# A nanobody against phage protein GP46, mutation by mutation

Target, phage protein GP46: MDVLIDPTTADYAGQRITTLANAVYLRLKTPLGSYWADPTLGSRLHELQREKDLTRVYTLARQYAEQALVPLIEDGRAQRITVTATRLQPGRCLLHVSVVDQGGVEQIFTHHVKVA

Starting nanobody (VHH): QLQLVESGGGLVQAGGSLRLSCTASGRQDTMGWFRQGPGKEREFVARIFVDFGGEYYADSVKGRFTISRDNAKNTLYLQMNSLKSEDTAVYYCAASKELPNGNERYWDSWGKGTRVTVSS

This is the structural model for those sequences.
Amino acid sequence: MDVLIDPTTADYAGQRITTLANAVYLRLKTPLGSYWADPTLGSRLHELQREKDLTRVYTLARQYAEQALVPLIEDGRAQRITVTATRLQPGRCLLHVSVVDQGGVEQIFTHHVKVA
Amino acid sequence: QLQLVESGGGLVQAGGSLRLSCTASGRQDTMGWFRQGPGKEREFVARIFVDFGGEYYADSVKGRFTISRDNAKNTLYLQMNSLKSEDTAVYYCAASKELPNGNERYWDSWGKGTRVTVSS
Repeated sequence: MDVLIDPTTADYAGQRITTLANAVYLRLKTPLGSYWADPTLGSRLHELQREKDLTRVYTLARQYAEQALVPLIEDGRAQRITVTATRLQPGRCLLHVSVVDQGGVEQIFTHHVKVA
Repeated sequence: QLQLVESGGGLVQAGGSLRLSCTASGRQDTMGWFRQGPGKEREFVARIFVDFGGEYYADSVKGRFTISRDNAKNTLYLQMNSLKSEDTAVYYCAASKELPNGNERYWDSWGKGTRVTVSS
């Protein structure tokens, strides 16, 4: 039943990425500019491994995640998105993402980000 | 709690321009404009994400209206050009703590509105 998703070669997984969970994952995990078919897909979250200002890094994580997910609002797959970034442990940030989908149902996702 | 105060409404001839302002008592993540014409439901006009822009417009106003914000003054603007009689409405400033779409149910705070009348 489950189909593995390959964010670098999305067409090869036997189904196109069509679920909200896969869309959120792809947009957060893919480095912005790295996907040849859509250079606007992805996030700057991977840049945070080099960010040395620990006070600022969680604010940036939230903002970079929000920027990556805004297209879901614009194309109608999301009605509202809420992102929080918290410290999981030194060098690790937890993003908590709430998305109200097309049907008005809240779906919640977590995403771990290496920081600093 | 969040106070939103609109200004700049008035009477204008078709083809003319107006600029609406909305002053907010505090910072929000998203701000926008809605309008309600006579006998109609309130409808989305435009929104902007405070931290990173991402201006978005209803199809009926694209190319004629421009949303913008002065972060230092906590003031939202709507520049309305090439006005038509169909633009006659009470215009409401709105804000959200999250990233909402254009459905008014996802907006947390509302101003009292400013009236715009476009005469032929």

The site on GP46 combined a helical face, including R62, Q63, E66, Q67, V70, I73 and E74, with a strand running from Q79 to T82. The nanobody's second binding loop (CDR2) laid F49 and F52 against the helical face. Its third (CDR3) followed the strand, with binder L99 and N101 making backbone hydrogen bonds to target I81 and Q79, respectively.

All structures and binding outcomes here were computed, with no affinity measurements behind them. Numbering is sequential along each chain and follows no antibody scheme. Each variant was made from the running best and compared with it.

## CDR3 along the target strand

Changing P to Y at position 100 of the binder gave a large predicted loss. The proline had only grazed target I73, Q79 and R80. The tyrosine variant could not be placed reliably on the target, so its contacts offered no explanation. The starting design remained the running best.

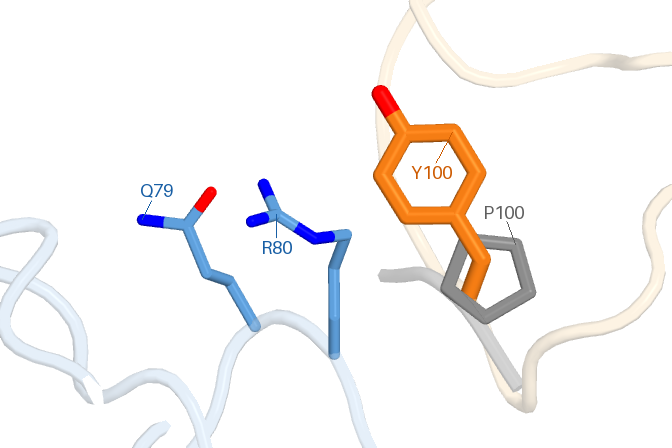
P to Y at binder position 100 near target Q79 and R80, with the old side chain gray, the new one orange and target residues blue. Each close-up shows one of several predicted models, with close polar atoms joined by dashes; a bond that most other predictions lack is treated as absent in the text.

With E to S at position 98, the nanobody was predicted to bind much more tightly, and this variant became the running best. Glutamate had rested against target R80 and T82, forming a salt bridge with R80. Serine kept both neighbors without the bridge, and binder Y106 lost its hydrogen bond to target Q79. A small side chain may have suited this spot better than a charge pair did.

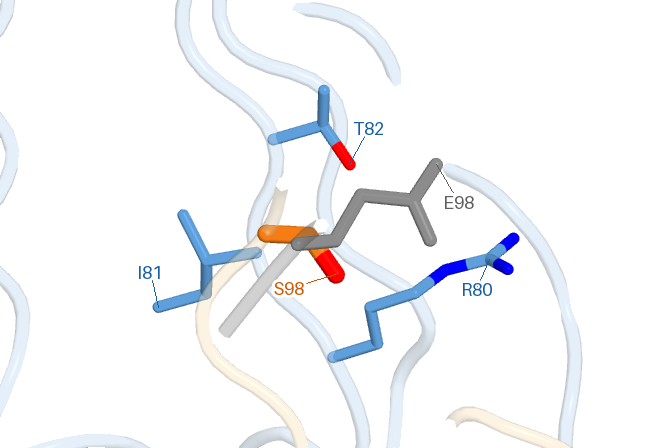
E to S at binder position 98, with target R80, I81 and T82.

Predicted affinity decreased sharply with S to V at position 98. Valine met target R80 and T82 just as serine had, and binder Y106 regained its hydrogen bond to target Q79. The contacts did not explain the loss, though a branched, nonpolar group may have fitted poorly beside these polar residues.

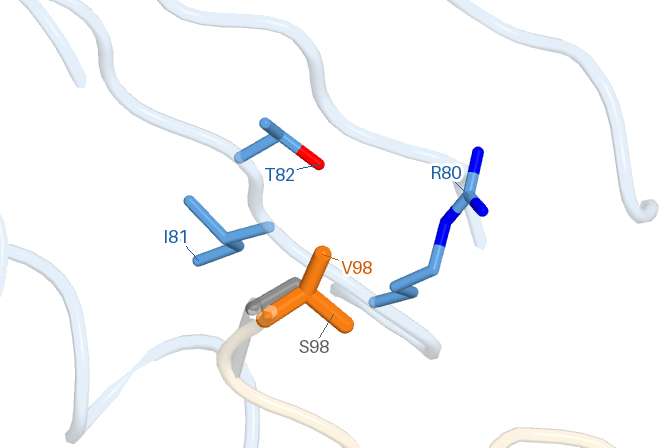
S to V at binder position 98, with target R80, I81 and T82.

The mutation L to Q at position 99 was predicted to impair binding. Leucine had lain between target E66 on the helix and I81 on the strand. Glutamine kept the backbone bond to I81 and added a hydrogen bond to the E66 backbone, but no longer nestled against I81. The polar bond probably did not repay the lost hydrophobic contact.

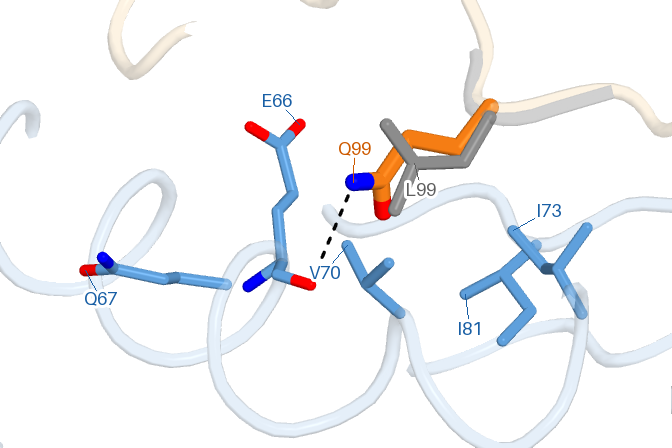
L to Q at binder position 99, with target E66, Q67, V70, I73 and I81.

## The helical face and its junction with the strand

In CDR2, G to N at position 54 left predicted binding about the same. Glycine had made no lasting contact, whereas asparagine hydrogen-bonded to target E74. Such a bond may gain little when water can satisfy the same groups.

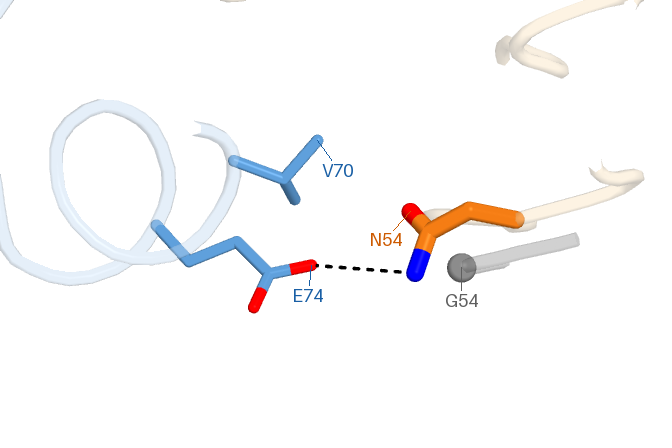
G to N at binder position 54, with target V70 and E74.

G to K at position 54 also made no clear difference to predicted affinity. Lysine formed a salt bridge with target E74, while binder R47 lost its own bridge to that residue. One charge pair apparently replaced another, and glycine was retained.

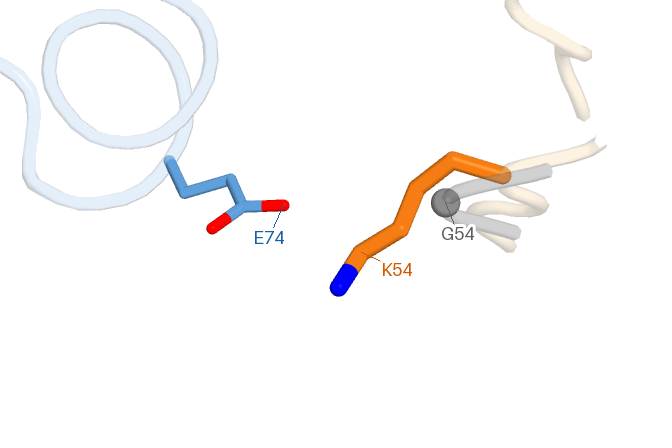
G to K at binder position 54, with target E74.

Back in CDR3, the variant with L to R at position 99 was expected to bind about as well as the running best. Arginine gave up leucine's packing with target I81 but kept the backbone bond, lay along target E66 and V70, and formed a salt bridge with E66. It also approached the positive target R62, so benefits and costs plausibly cancelled.

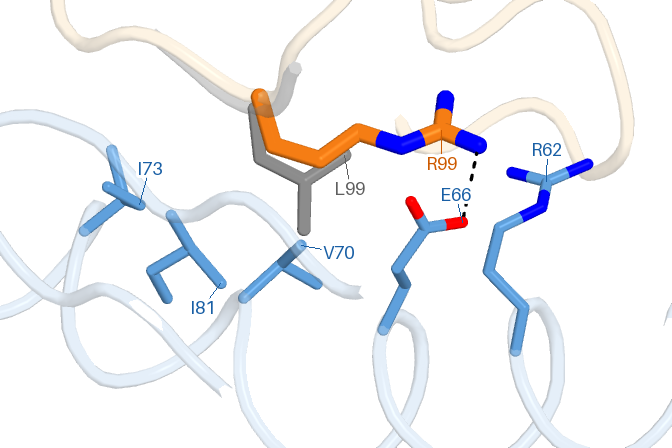
L to R at binder position 99, with target R62, E66, V70, I73 and I81.

L to N at position 99 produced a predicted loss. Asparagine retained leucine's contacts with target E66 and I81 and added hydrogen bonds to E66 and the I81 backbone. Together, the variants here suggested a need for substantial hydrocarbon surface, which leucine and arginine's long stem supply better than either amide.

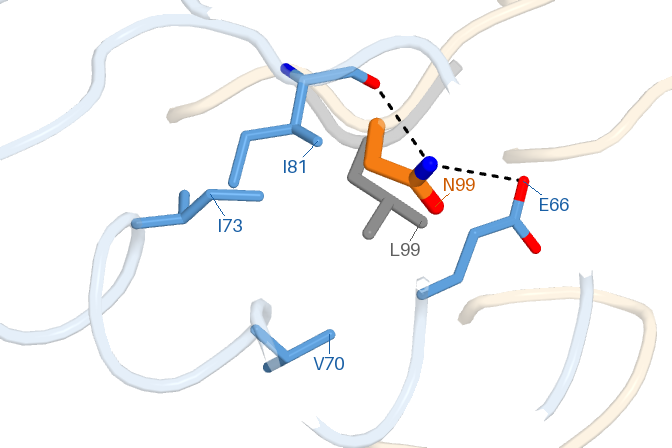
L to N at binder position 99, with target E66, V70, I73 and I81.

Predicted affinity hardly moved with D to L at position 51 in CDR2. Aspartate had touched and hydrogen-bonded to target Q63 while sitting near the like-charged target E66. Leucine stayed against Q63, shedding both the bond and the repulsion in what may have been an even trade.

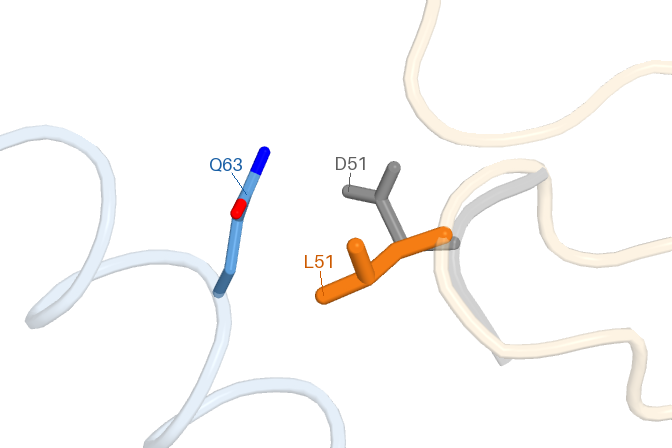
D to L at binder position 51, with target Q63.

## Around target V70, I73 and Q79

P to Y at position 100, now in the S98 background, was predicted to impair binding severely. Like proline, tyrosine only brushed target I73, Q79 and R80. Binder S98 gained a hydrogen bond to target T82, and binder R47 lost its bridge to target E74. The large ring seemed to add bulk without finding a useful surface.

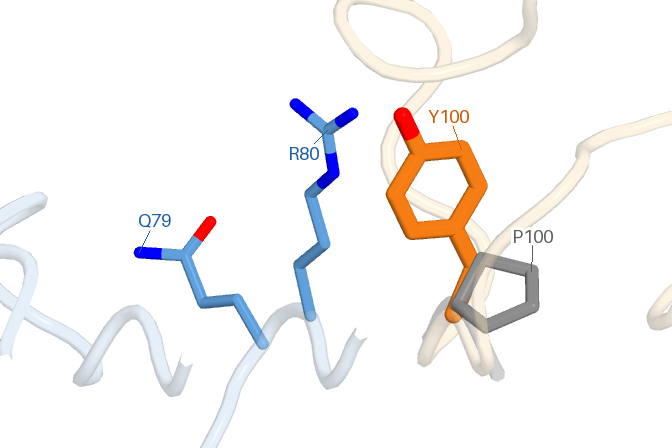
P to Y at binder position 100, with target Q79 and R80.

The variant carrying P to D at position 100 was expected to be a weaker binder. Aspartate made the same faint contacts as proline and formed no salt bridge with target R80. Among several shifts elsewhere, binder N101 lost both its backbone bond and its packing with target Q79, suggesting that the loop's pairing with the strand had been disturbed.

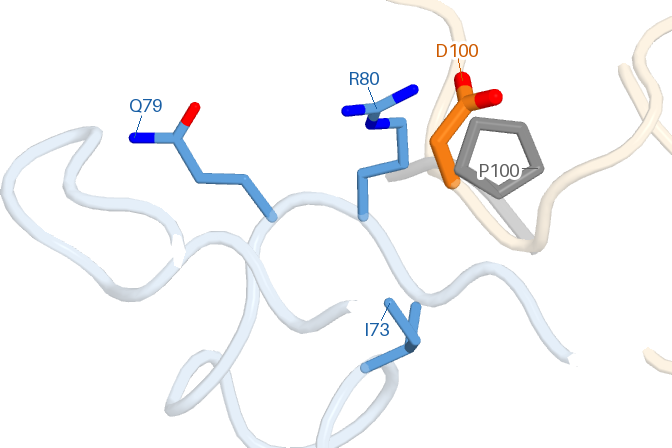
P to D at binder position 100, with target I73, Q79 and R80.

F to M at position 49 in CDR2 was neutral for predicted binding. Phenylalanine had covered target V70, and methionine did so while also reaching target E66. A flexible hydrophobic chain could apparently stand in for the ring.

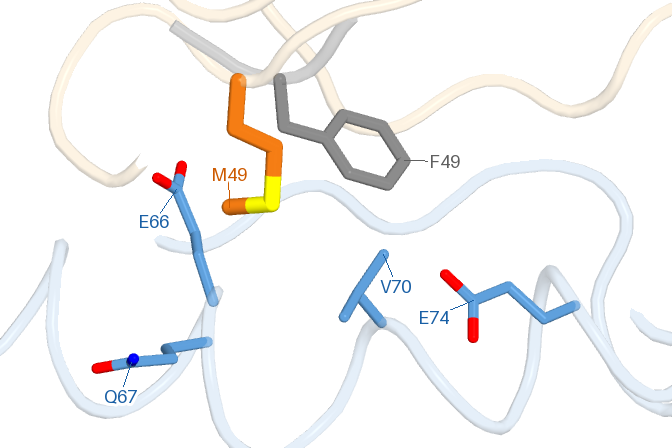
F to M at binder position 49, with target E66, Q67, V70 and E74.

With N to I at position 101 in CDR3, predicted affinity decreased. Both residues leaned on target Q79 and made the backbone bond to it. Binder Y106 gained a hydrogen bond to Q79, and binder R47 lost its bridge to target E74. These changes gave no clear cause, though branched isoleucine may have suited the loop's shape less well.

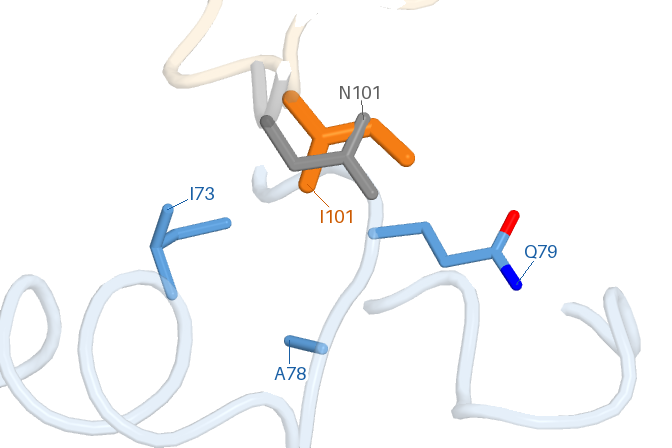
N to I at binder position 101, with target I73, A78 and Q79.

A large predicted loss followed S to W at position 98. Tryptophan still contacted target R80 and T82, and the hydrogen bond from binder Y106 to target Q79 returned. Serine had now outperformed glutamate, valine and tryptophan against the same neighbors, consistent with limited room at this position.

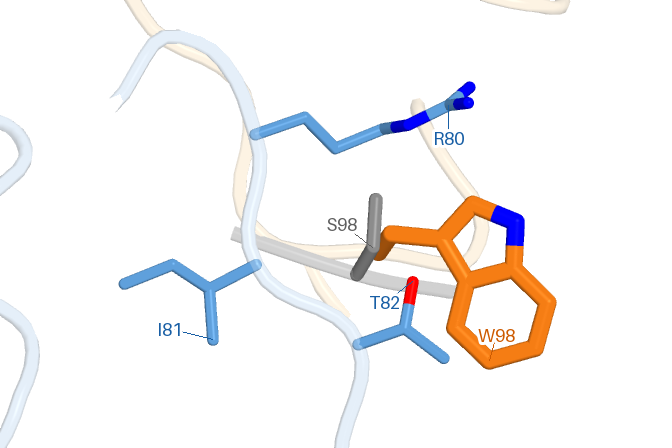
S to W at binder position 98, with target R80, I81 and T82.

## Around target R62 and R80

In the first binding loop, CDR1, D to Y at position 29 left predicted affinity essentially unchanged. Aspartate had formed a salt bridge with target R62 but lay close to the negative target E66. Tyrosine simply rested against R62, which seemed to be worth about as much as that mixture of attraction and repulsion.

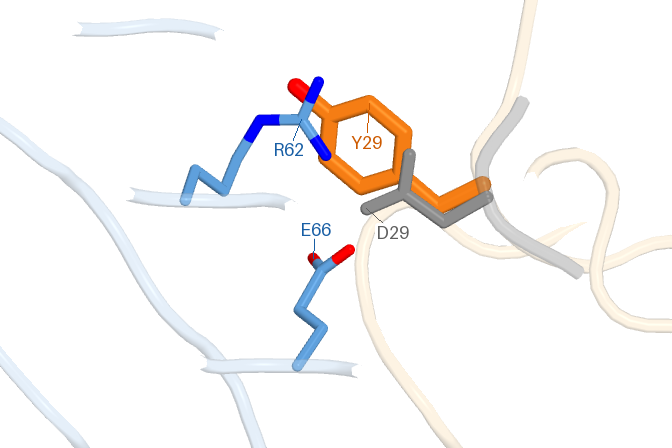
D to Y at binder position 29, with target R62 and E66.

P to V at position 100 was predicted to improve binding, and it joined S98 in the running best. Where proline had only skimmed the surface, valine settled against target R80. Binder S98 and N103 gained hydrogen bonds to target T82 and Q79, respectively. A compact hydrophobic group probably suited the arginine's hydrocarbon stem and helped seat the loop. The bridge from binder R47 to target E74 disappeared here too, so its absence alone was unlikely to explain the earlier losses.

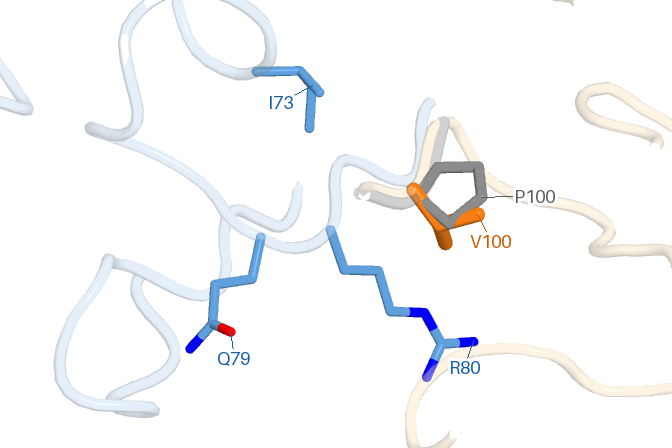
P to V at binder position 100, with target I73, Q79 and R80.

After V to K at position 100, the nanobody was predicted to bind far more weakly. Valine's snug contact with target R80 gave way to a positive charge beside that arginine, making repulsion a likely cause. Binder N103 also lost its bond to target Q79, and binder Y106 lost contact with the target's own V100.

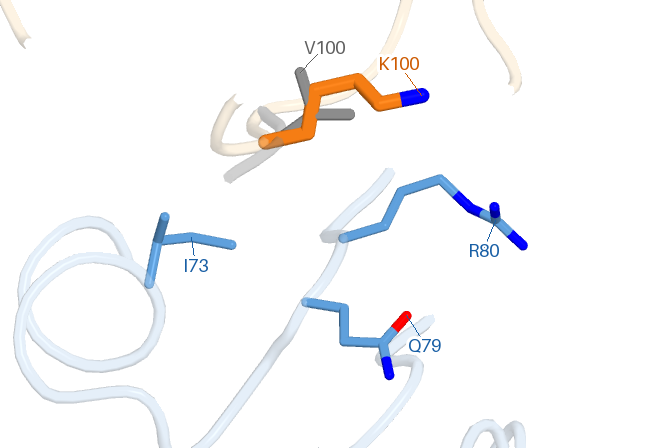
V to K at binder position 100, with target I73, Q79 and R80.

## The helix around target E66

D to E at position 29 brought neither a predicted gain nor a loss. The longer acid kept the salt bridge with target R62 and remained near target E66, so the balance of charges appeared unchanged.

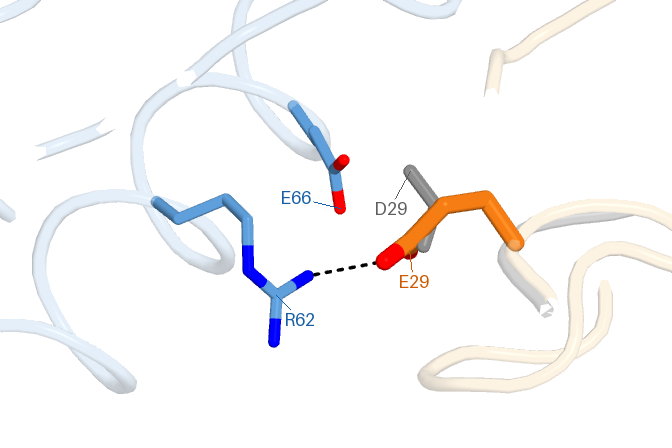
D to E at binder position 29, with target R62 and E66.

Predicted binding held steady with F to L at position 52 in CDR2. Phenylalanine had spread across target Q63, E66, Q67 and V70, and leucine kept all but Q63. The smaller hydrophobic side chain seemed sufficient, but the mutation was not carried forward.

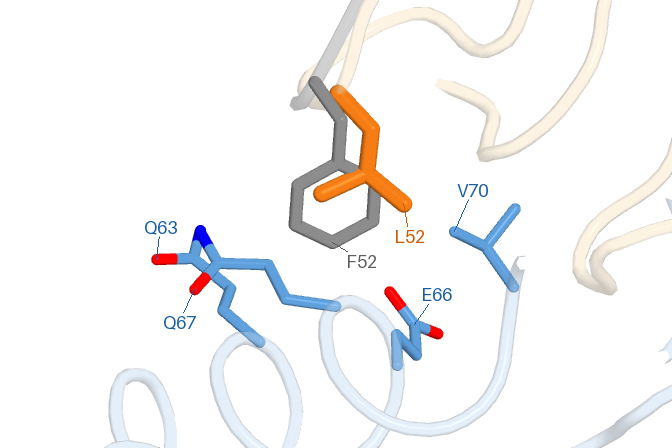
F to L at binder position 52, with target Q63, E66, Q67 and V70.

## The interface as a whole

The best design overall combined E to S at position 98 with P to V at position 100. It was expected to be a much stronger binder than the starting nanobody, and its interface was modelled with confidence.

Final nanobody: QLQLVESGGGLVQAGGSLRLSCTASGRQDTMGWFRQGPGKEREFVARIFVDFGGEYYADSVKGRFTISRDNAKNTLYLQMNSLKSEDTAVYYCAASKSLVNGNERYWDSWGKGTRVTVSS

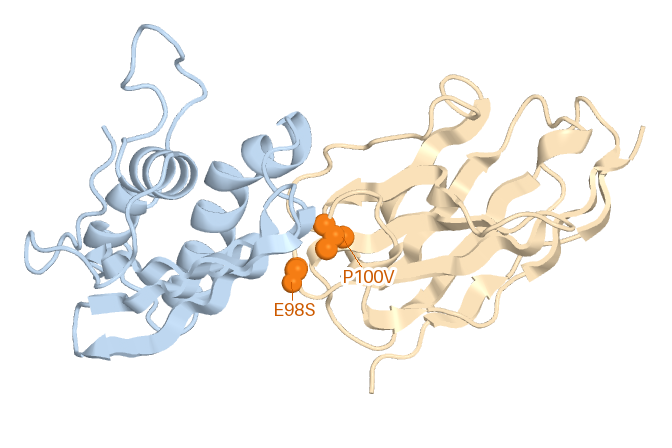
The final complex, with GP46 pale blue, the nanobody pale orange and the mutated side chains S98 and V100 as orange spheres.

The predictions favored a binder whose CDR3 paired with the GP46 strand through backbone bonds from positions 99 and 101, with Y106 lying against target Q79 and R80. Along that loop they preferred a small, polar serine at 98, a side chain with ample hydrocarbon at 99 (leucine, or equally arginine), a compact hydrophobic valine at 100, and asparagine over isoleucine at 101.

On the helical face, binder positions 49 and 52 covered target V70 and accepted the nonaromatic hydrophobic replacements tried. Positions 29, 51 and 54 were tolerant, and adding or exchanging polar contacts there brought no predicted gain.

The choices to avoid, according to the predictions, were larger or branched side chains at 98, polar amides at 99, and tyrosine or a charge of either sign at 100. Side-chain fit along the strand appeared to matter more than extra hydrogen bonds or salt bridges.